# Nanobody variants against a Streptomyces DUF317 protein

The surface covered by the binder on this target, a DUF317 domain-containing protein from Streptomyces, comprises a short strand, neighbouring helices and loops near the N-terminus. It mixes aromatic side chains with positively charged ones.

Target sequence: MTNDKPVNPRLNEDLRFEKKAGGPPRYNSSTDGPVQYLTVADAAGEVIGYAWANDADDAAGWLIRKAGGPAAFNEGFLWATWLHKAKARDIAPSAALAEMIRDSTAGGDSRVVPGSLTEAPNVEVVRSLASAS

Starting nanobody: QVQLVETGGGLVQPGGSLRLSCTASGYTIDEYAMNWVRQAPGKGLEWLSGILGDTGETYYVDSVKGRFTISRDNAKNTLYLQMNSLQPDDTAVYFCARMADKDGLTGEIDYWGQGTQVTVSS

In silico complex, binder last:
Amino acid sequence: MTNDKPVNPRLNEDLRFEKKAGGPPRYNSSTDGPVQYLTVADAAGEVIGYAWANDADDAAGWLIRKAGGPAAFNEGFLWATWLHKAKARDIAPSAALAEMIRDSTAGGDSRVVPGSLTEAPNVEVVRSLASAS
Amino acid sequence: QVQLVETGGGLVQPGGSLRLSCTASGYTIDEYAMNWVRQAPGKGLEWLSGILGDTGETYYVDSVKGRFTISRDNAKNTLYLQMNSLQPDDTAVYFCARMADKDGLTGEIDYWGQGTQVTVSS
Repeated sequence: MTNDKPVNPRLNEDLRFEKKAGGPPRYNSSTDGPVQYLTVADAAGEVIGYAWANDADDAAGWLIRKAGGPAAFNEGFLWATWLHKAKARDIAPSAALAEMIRDSTAGGDSRVVPGSLTEAPNVEVVRSLASAS
Repeated sequence: QVQLVETGGGLVQPGGSLRLSCTASGYTIDEYAMNWVRQAPGKGLEWLSGILGDTGETYYVDSVKGRFTISRDNAKNTLYLQMNSLQPDDTAVYFCARMADKDGLTGEIDYWGQGTQVTVSS
């Protein structure tokens, strides 16, 4: 976004989603229920991570594919920040994933893998994918 | 109540070094992945480095690899960033930030400090 904000008088506010007591707004980080999830990959097709959601618990999260190394961490920061921004707009977890699919990018080089939205019986299935080499 | 407090910023000449500290309270610092993030004037947030809570494995963005070292002292509940070979482009507010989960896979930040200013200028 070309933002002429500026030699921005609000730099510190822009950095600080939450001032003192909590971090930036976020969905609940766990659920006992089933999740939907999608896959994100870089331009070479290497998976860098996964986004998951459960609406019943207002839960969503980003999981970096650990084997993707520093590039996956850099790109993953952008996708995790996407979820913070979505929660700041108070949209449902599944709607946040739908917007990821629509926009396909978080502003970096990675993209939602087309057609990757699917379900798992719990978030631990997705964590196992993220932890695998 | 989780709280993160950064110290150690200041004015330094090009080529100089600084060590930033981030003291955590309300949790034990090795329970969660911890990170350093900076924001230069007029720019967005840039993730720099992280250390995983469970393994202590470290990660760096390429632009600081070899110049910056993340570490922690669990007895003092403190995260560090040793910054060497500083250049004017390193001028920024530096934040420590906690990831939302213990194994560091999320990339989500649940707590930020207030930040400490680093200015590299001759």

Every structure here, and every gain, loss or tie in binding, is a computational estimate and not a measurement. Numbering is sequential along each chain and follows no antibody scheme. Each variant is built on the best design so far, called the reference. The first reference is the starting nanobody, which has no reliable placement on the target.

## 1. L to Y at position 105, E to I at position 108

Both residues lie in the binder's CDR3 loop, with no contacts yet assignable. Where these changes are made, predicted affinity is roughly preserved. The placement stays uncertain, so no contact explains the tie, and neither change is kept.

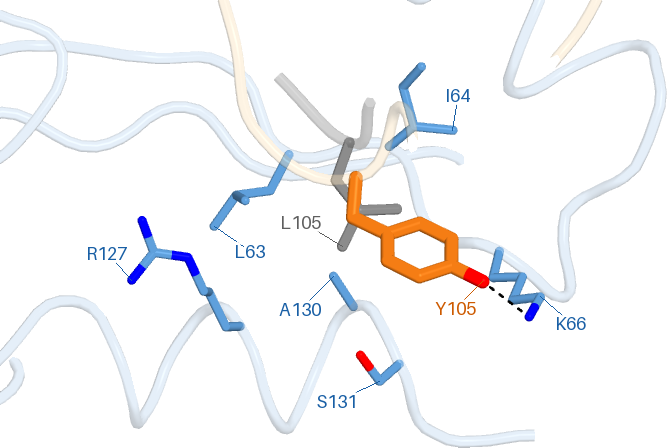
L to Y at position 105 near target I64, K66, R127 and S131, with the old side chain gray, the new one orange and target residues blue. These views use one predicted model apiece and draw its polar contacts as dashes; only those that persist from model to model count as bonds in the text.

## 2. A to R at position 100, T to S at position 106

Neither original CDR3 residue has a known partner. For this pair, the model expects binding to hold about level. Binder R100 rests against target R26 and S29, while binder S106 grazes target W62 and A80. Repulsion between the two arginines may offset the added packing. The reference stays.

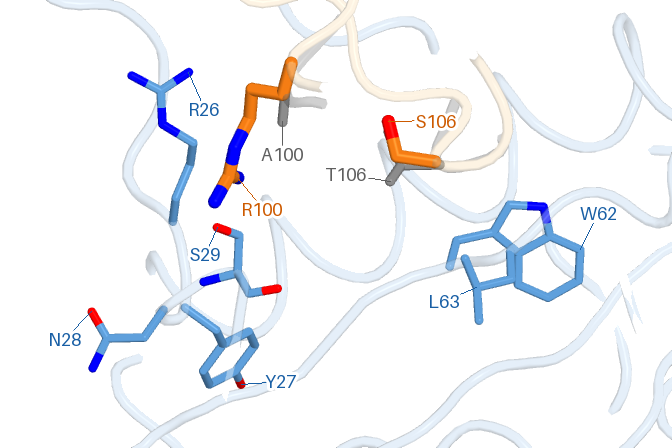
A to R at position 100 and T to S at position 106, with target R26, S29, W62 and L63.

## 3. D to E at position 103, E to R at position 108

One CDR3 acid is lengthened and another reverses its charge; their earlier contacts are undefined. Assessed against the target, the variant shows a loss in predicted affinity and is dropped. It finds no settled pose. Added positive charge may suit this basic surface poorly, but the two changes cannot be separated.

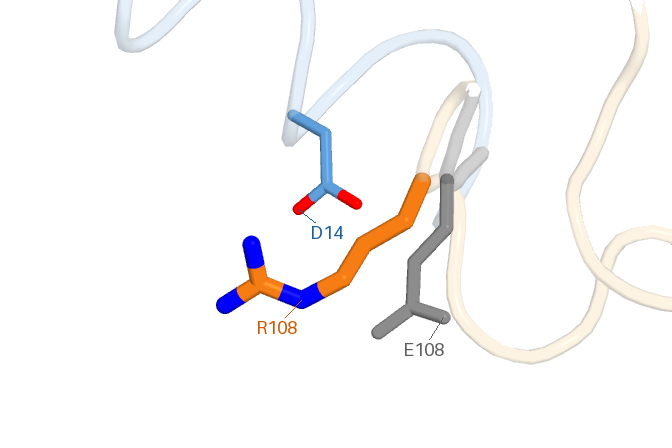
E to R at position 108 near target D14, with the old binder laid onto the new pose.

## 4. D to Y at position 110

An aromatic ring replaces an acid late in CDR3 whose partners are unresolved. When introduced into this binder, tyrosine impairs modelled binding. The complex remains too uncertain to show why, and D110 stays.

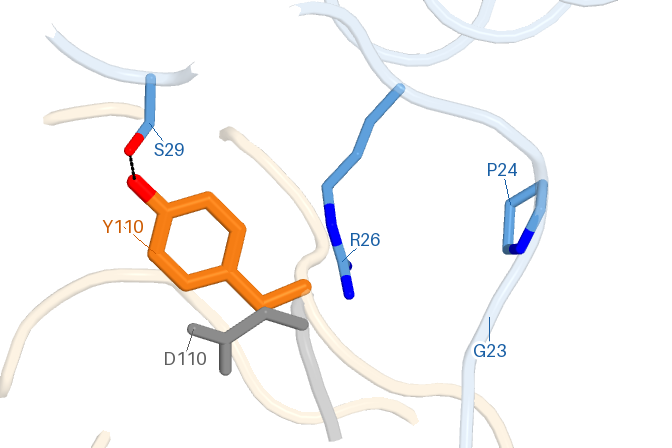
D to Y at position 110, with target G23, P24, R26 and S29.

## 5. D to M at position 110

The same aspartate becomes a flexible, nonpolar residue. Under this change, computed affinity goes down, again without a dependable pose, and the reference stands. Two differently shaped replacements now lose, which suggests that the aspartate's charge or small size matters.

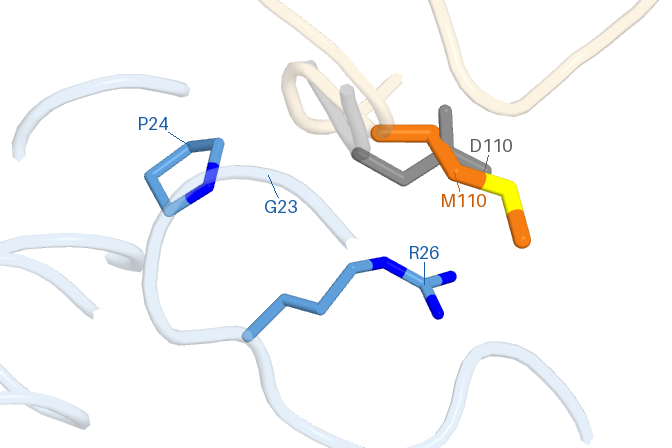
D to M at position 110, with target G23, P24 and R26.

## 6. E to K at position 108

This time the CDR3 glutamate, still without defined contacts, has its charge reversed alone. The variant underperforms the reference in predicted binding and is set aside. No trustworthy contacts emerge, but together with variant 3 the result argues against a positive charge here.

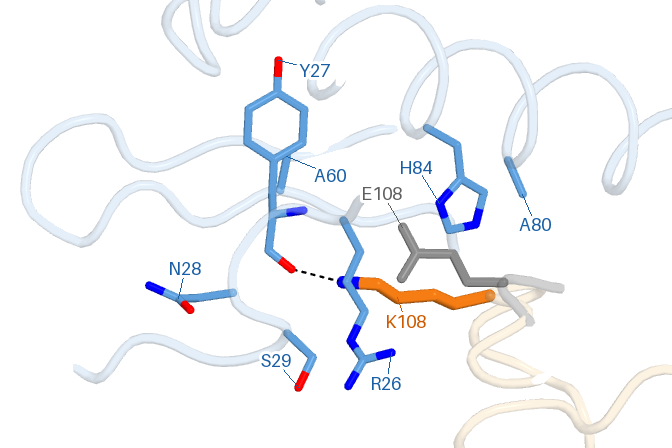
E to K at position 108, with target R26, S29, A60, A80 and H84.

## 7. M to H at position 99, T to S at position 106

Both CDR3 residues start without assignable partners. Where these changes are made, predicted affinity climbs. Binder H99 lightly brushes target I64, and binder S106 just reaches target W62, L63 and R127.

Such faint contacts explain little. The serine also appears in the neutral variant 2, which hints at a role for histidine, but neither change is tested alone. Both enter the new reference.

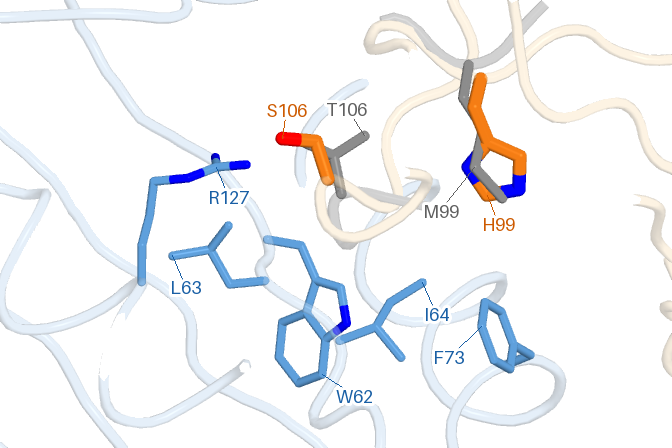
M to H at position 99 and T to S at position 106, with target W62, L63, I64, F73 and R127.

## 8. D to L at position 110

In the new reference, binder D110 lies against target R26 and forms a backbone-to-backbone hydrogen bond with target G23. For leucine here, the model expects binding to fall sharply. The binder loses its defined placement, and the change is discarded.

Leucine has the same backbone groups, so the side chain is the likely cause. A small acid beside the target's arginine may hold that backbone in position, which would also fit the losses with tyrosine and methionine.

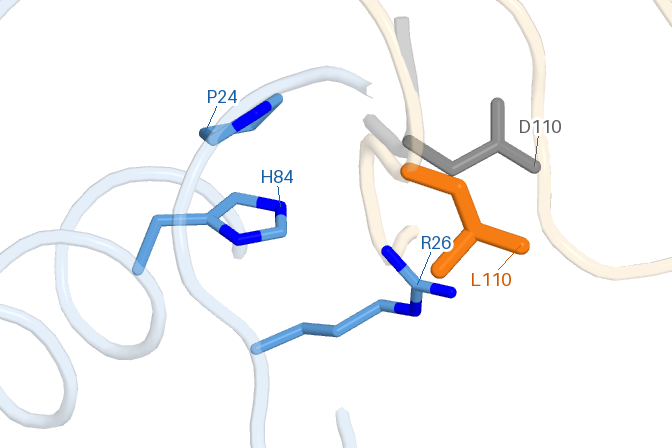
D to L at position 110, with target P24, R26 and H84.

## 9. S to K at position 106

Binder S106 has only glancing contact with target W62, L63 and R127. The lysine variant shows essentially no change in predicted affinity. The binder shifts, and K106 donates a hydrogen bond to the backbone of target S29 while sitting near the positive target R127. The bond and the repulsion may cancel. Serine is retained.

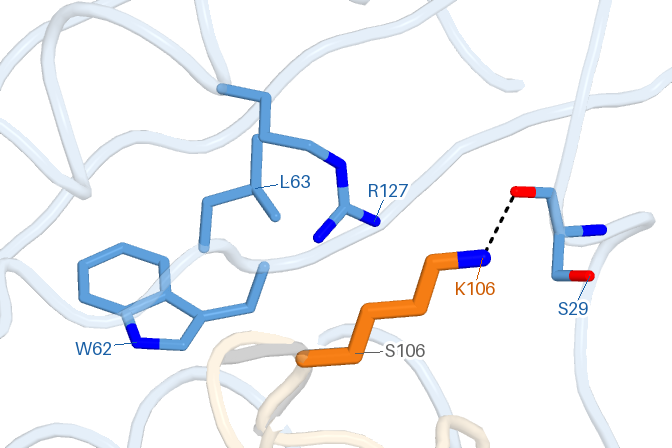
S to K at position 106, with target S29, W62, L63 and R127.

## 10. A to L at position 100

Binder A100 scarcely reaches target R26. Introducing leucine improves modelled binding, and this variant becomes the reference. L100 itself touches target R26 and S29 only lightly, but binder S106 gains a hydrogen bond to target R127. The larger, uncharged side chain may therefore help indirectly, by settling CDR3.

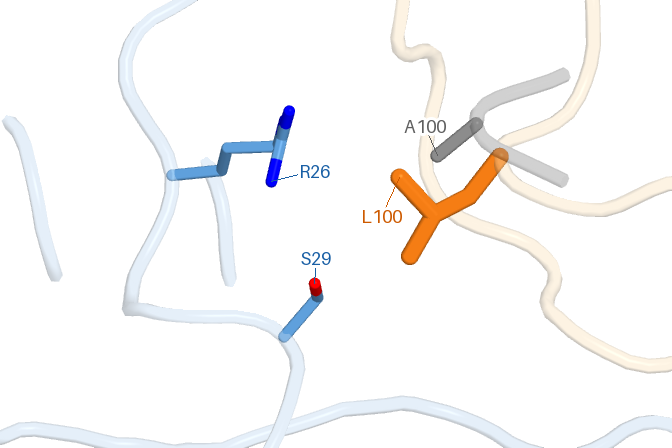
A to L at position 100, with target R26 and S29.

## 11. G to D at position 56, G to A at position 107

Binder G56, in CDR2, has no persistent target contact, while G107, in CDR3, shares a backbone hydrogen bond with target W62. Under these changes, computed affinity goes up, and both are carried forward.

D56 still has no steady partner. A107 keeps the backbone bond and adds packing against target W62, I64 and G76, and binder Y59 now meets target G69. The alanine methyl plausibly fills a small gap and stiffens the loop along the target strand, though its share of the gain is not isolated.

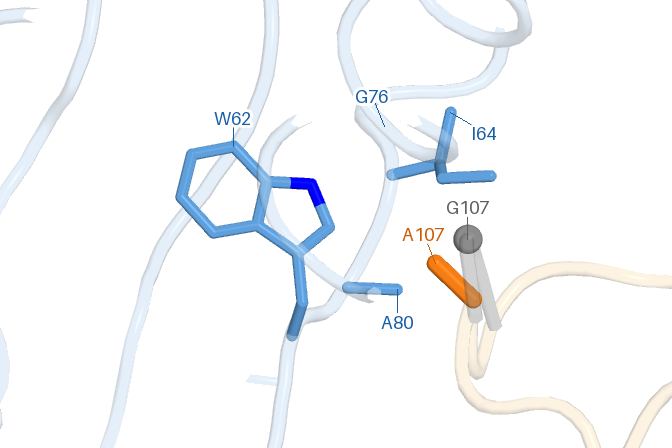
G to A at position 107, with target W62, I64, G76 and A80.

## 12. Y to L at position 59

Binder Y59, in CDR2, rests on target G69, P70 and F73. The leucine variant outperforms the reference in predicted binding and replaces it. L59 keeps contact with target P70 and F73, and the backbone bond from binder D110 to target G23, absent in the preceding reference, returns. A smaller nonpolar side chain may fit these two rings more easily and let the binder seat better.

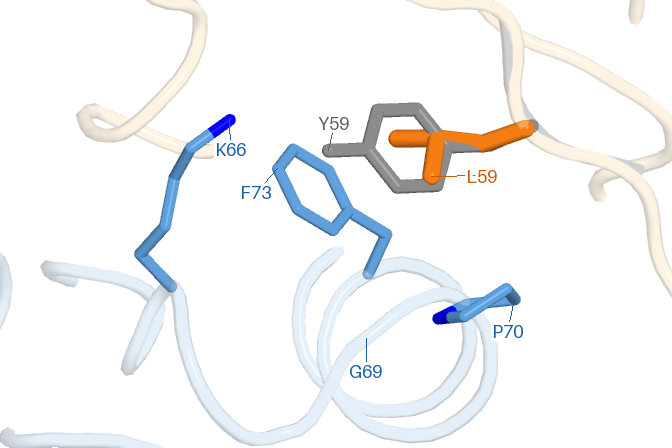
Y to L at position 59, with target K66, G69, P70 and F73.

## 13. L to R at position 100

Binder L100 now lies against target R26. For arginine here, the model expects binding to fall steeply. R100 forms a hydrogen bond with target S29, but the binder moves: its E108 loses packing against target W62 and H84, and its I109 loses packing against target P24.

A positive charge near target R26 probably disturbs the loop's seating. Arginine is tolerated in variant 2, perhaps because that reference has no settled interface to lose. Leucine stays.

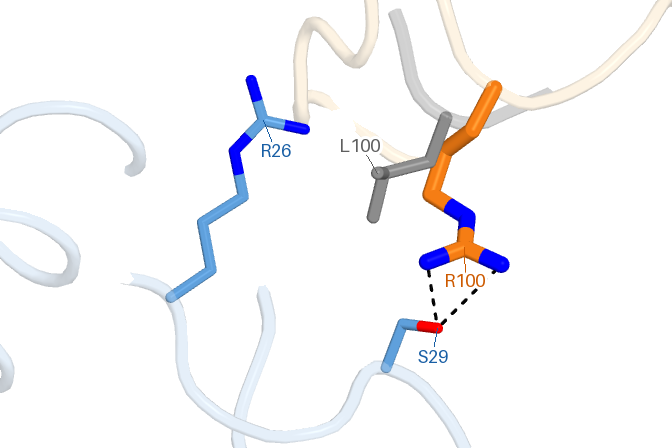
L to R at position 100, with target R26 and S29.

## 14. S to K at position 106

The change from variant 9 recurs, now with binder S106 hydrogen-bonded to target R127. Here the variant shows a loss in predicted affinity and is not kept. K106 only skims target S29, W62, L63 and R127. Binder L105 trades contact with target S131 for R127, and binder W112 picks up target F17.

The likely difference from the earlier tie is that serine now has a bond to give up. The cost of a change depends on the design that receives it.

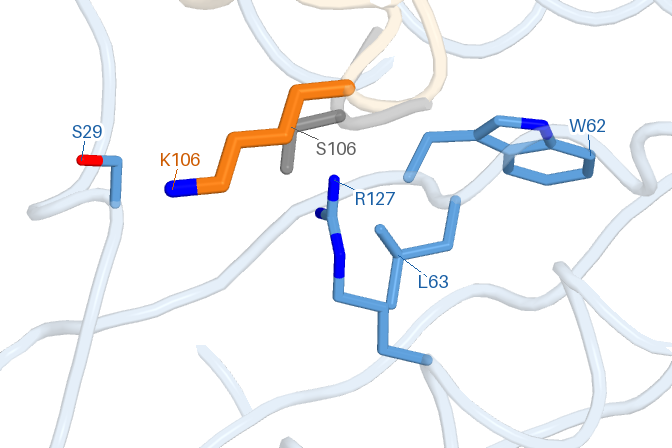
S to K at position 106, beside target S29, W62, L63 and R127.

## 15. L to I at position 100, E to D at position 108

Binder L100 contacts target R26. Binder E108 lies along target G61, W62 and H84 and hydrogen-bonds to the W62 backbone. In predicted binding, this pair falls far short of the reference and is rejected.

I100 only grazes target R26 and S29, while D108 forms a salt bridge with target R26. Binder I109 loses its packing against target P24 and its backbone bond to H84, and binder D110 loses its bond to target G23. New framework contacts, V93 with target P9 and W112 with target F17, do not compensate. The shorter acid may pull the loop out of register, or the branching of isoleucine may distort it; either change could be responsible.

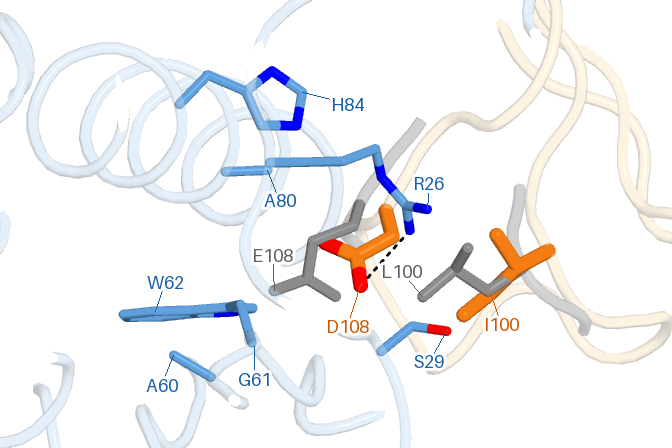
L to I at position 100 and E to D at position 108, with target R26, S29, G61, W62 and H84.

## The resulting design and what the target favors

Variant 12 is the best overall, with a confidently modelled interface and far better predicted binding than the start. It carries D56, L59, H99, L100, S106 and A107.

Final sequence: QVQLVETGGGLVQPGGSLRLSCTASGYTIDEYAMNWVRQAPGKGLEWLSGILGDTDETLYVDSVKGRFTISRDNAKNTLYLQMNSLQPDDTAVYFCARHLDKDGLSAEIDYWGQGTQVTVSS

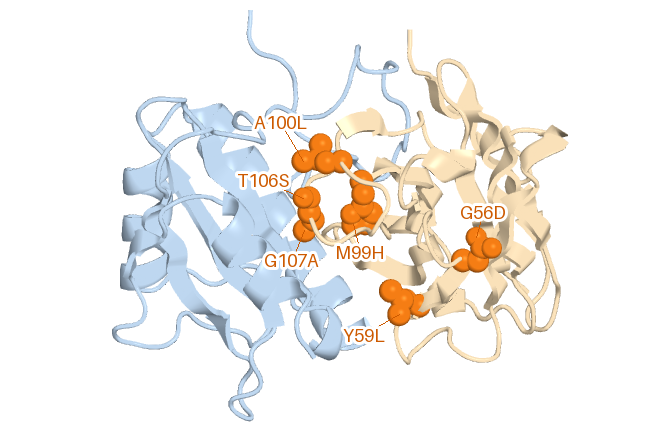
The whole final complex, with the target pale blue, the binder pale orange and side chains that differ from the start as orange spheres.

The predictions favor a CDR3 that lies along the target strand, with backbone bonds from binder L105 to target I64 and from binder A107 to target W62. Binder I109 and D110 add backbone bonds to target H84 and G23. The preferred side chains are leucine at 100 against target R26, a small hydrogen-bonding serine at 106, probably alanine at 107, a full-length glutamate at 108 and aspartate at 110.

Around this loop, the modelled interface matches acids to bases: binder D101 and D103 pair with target R127, and binder E57 with target K66. Nonpolar binder residues V37, L45, W47, L52 and L59 cover the helical patch of target P70, F73 and F77. Of these surrounding positions, only 59 is changed alone, and there leucine is preferred to tyrosine.

The predictions disfavor positive charge at 108, and at 100 and 106 once the loop is seated. They also disfavor nonpolar or aromatic replacements at 110, and even conservative-looking pairs of changes that cost the loop its backbone bonds.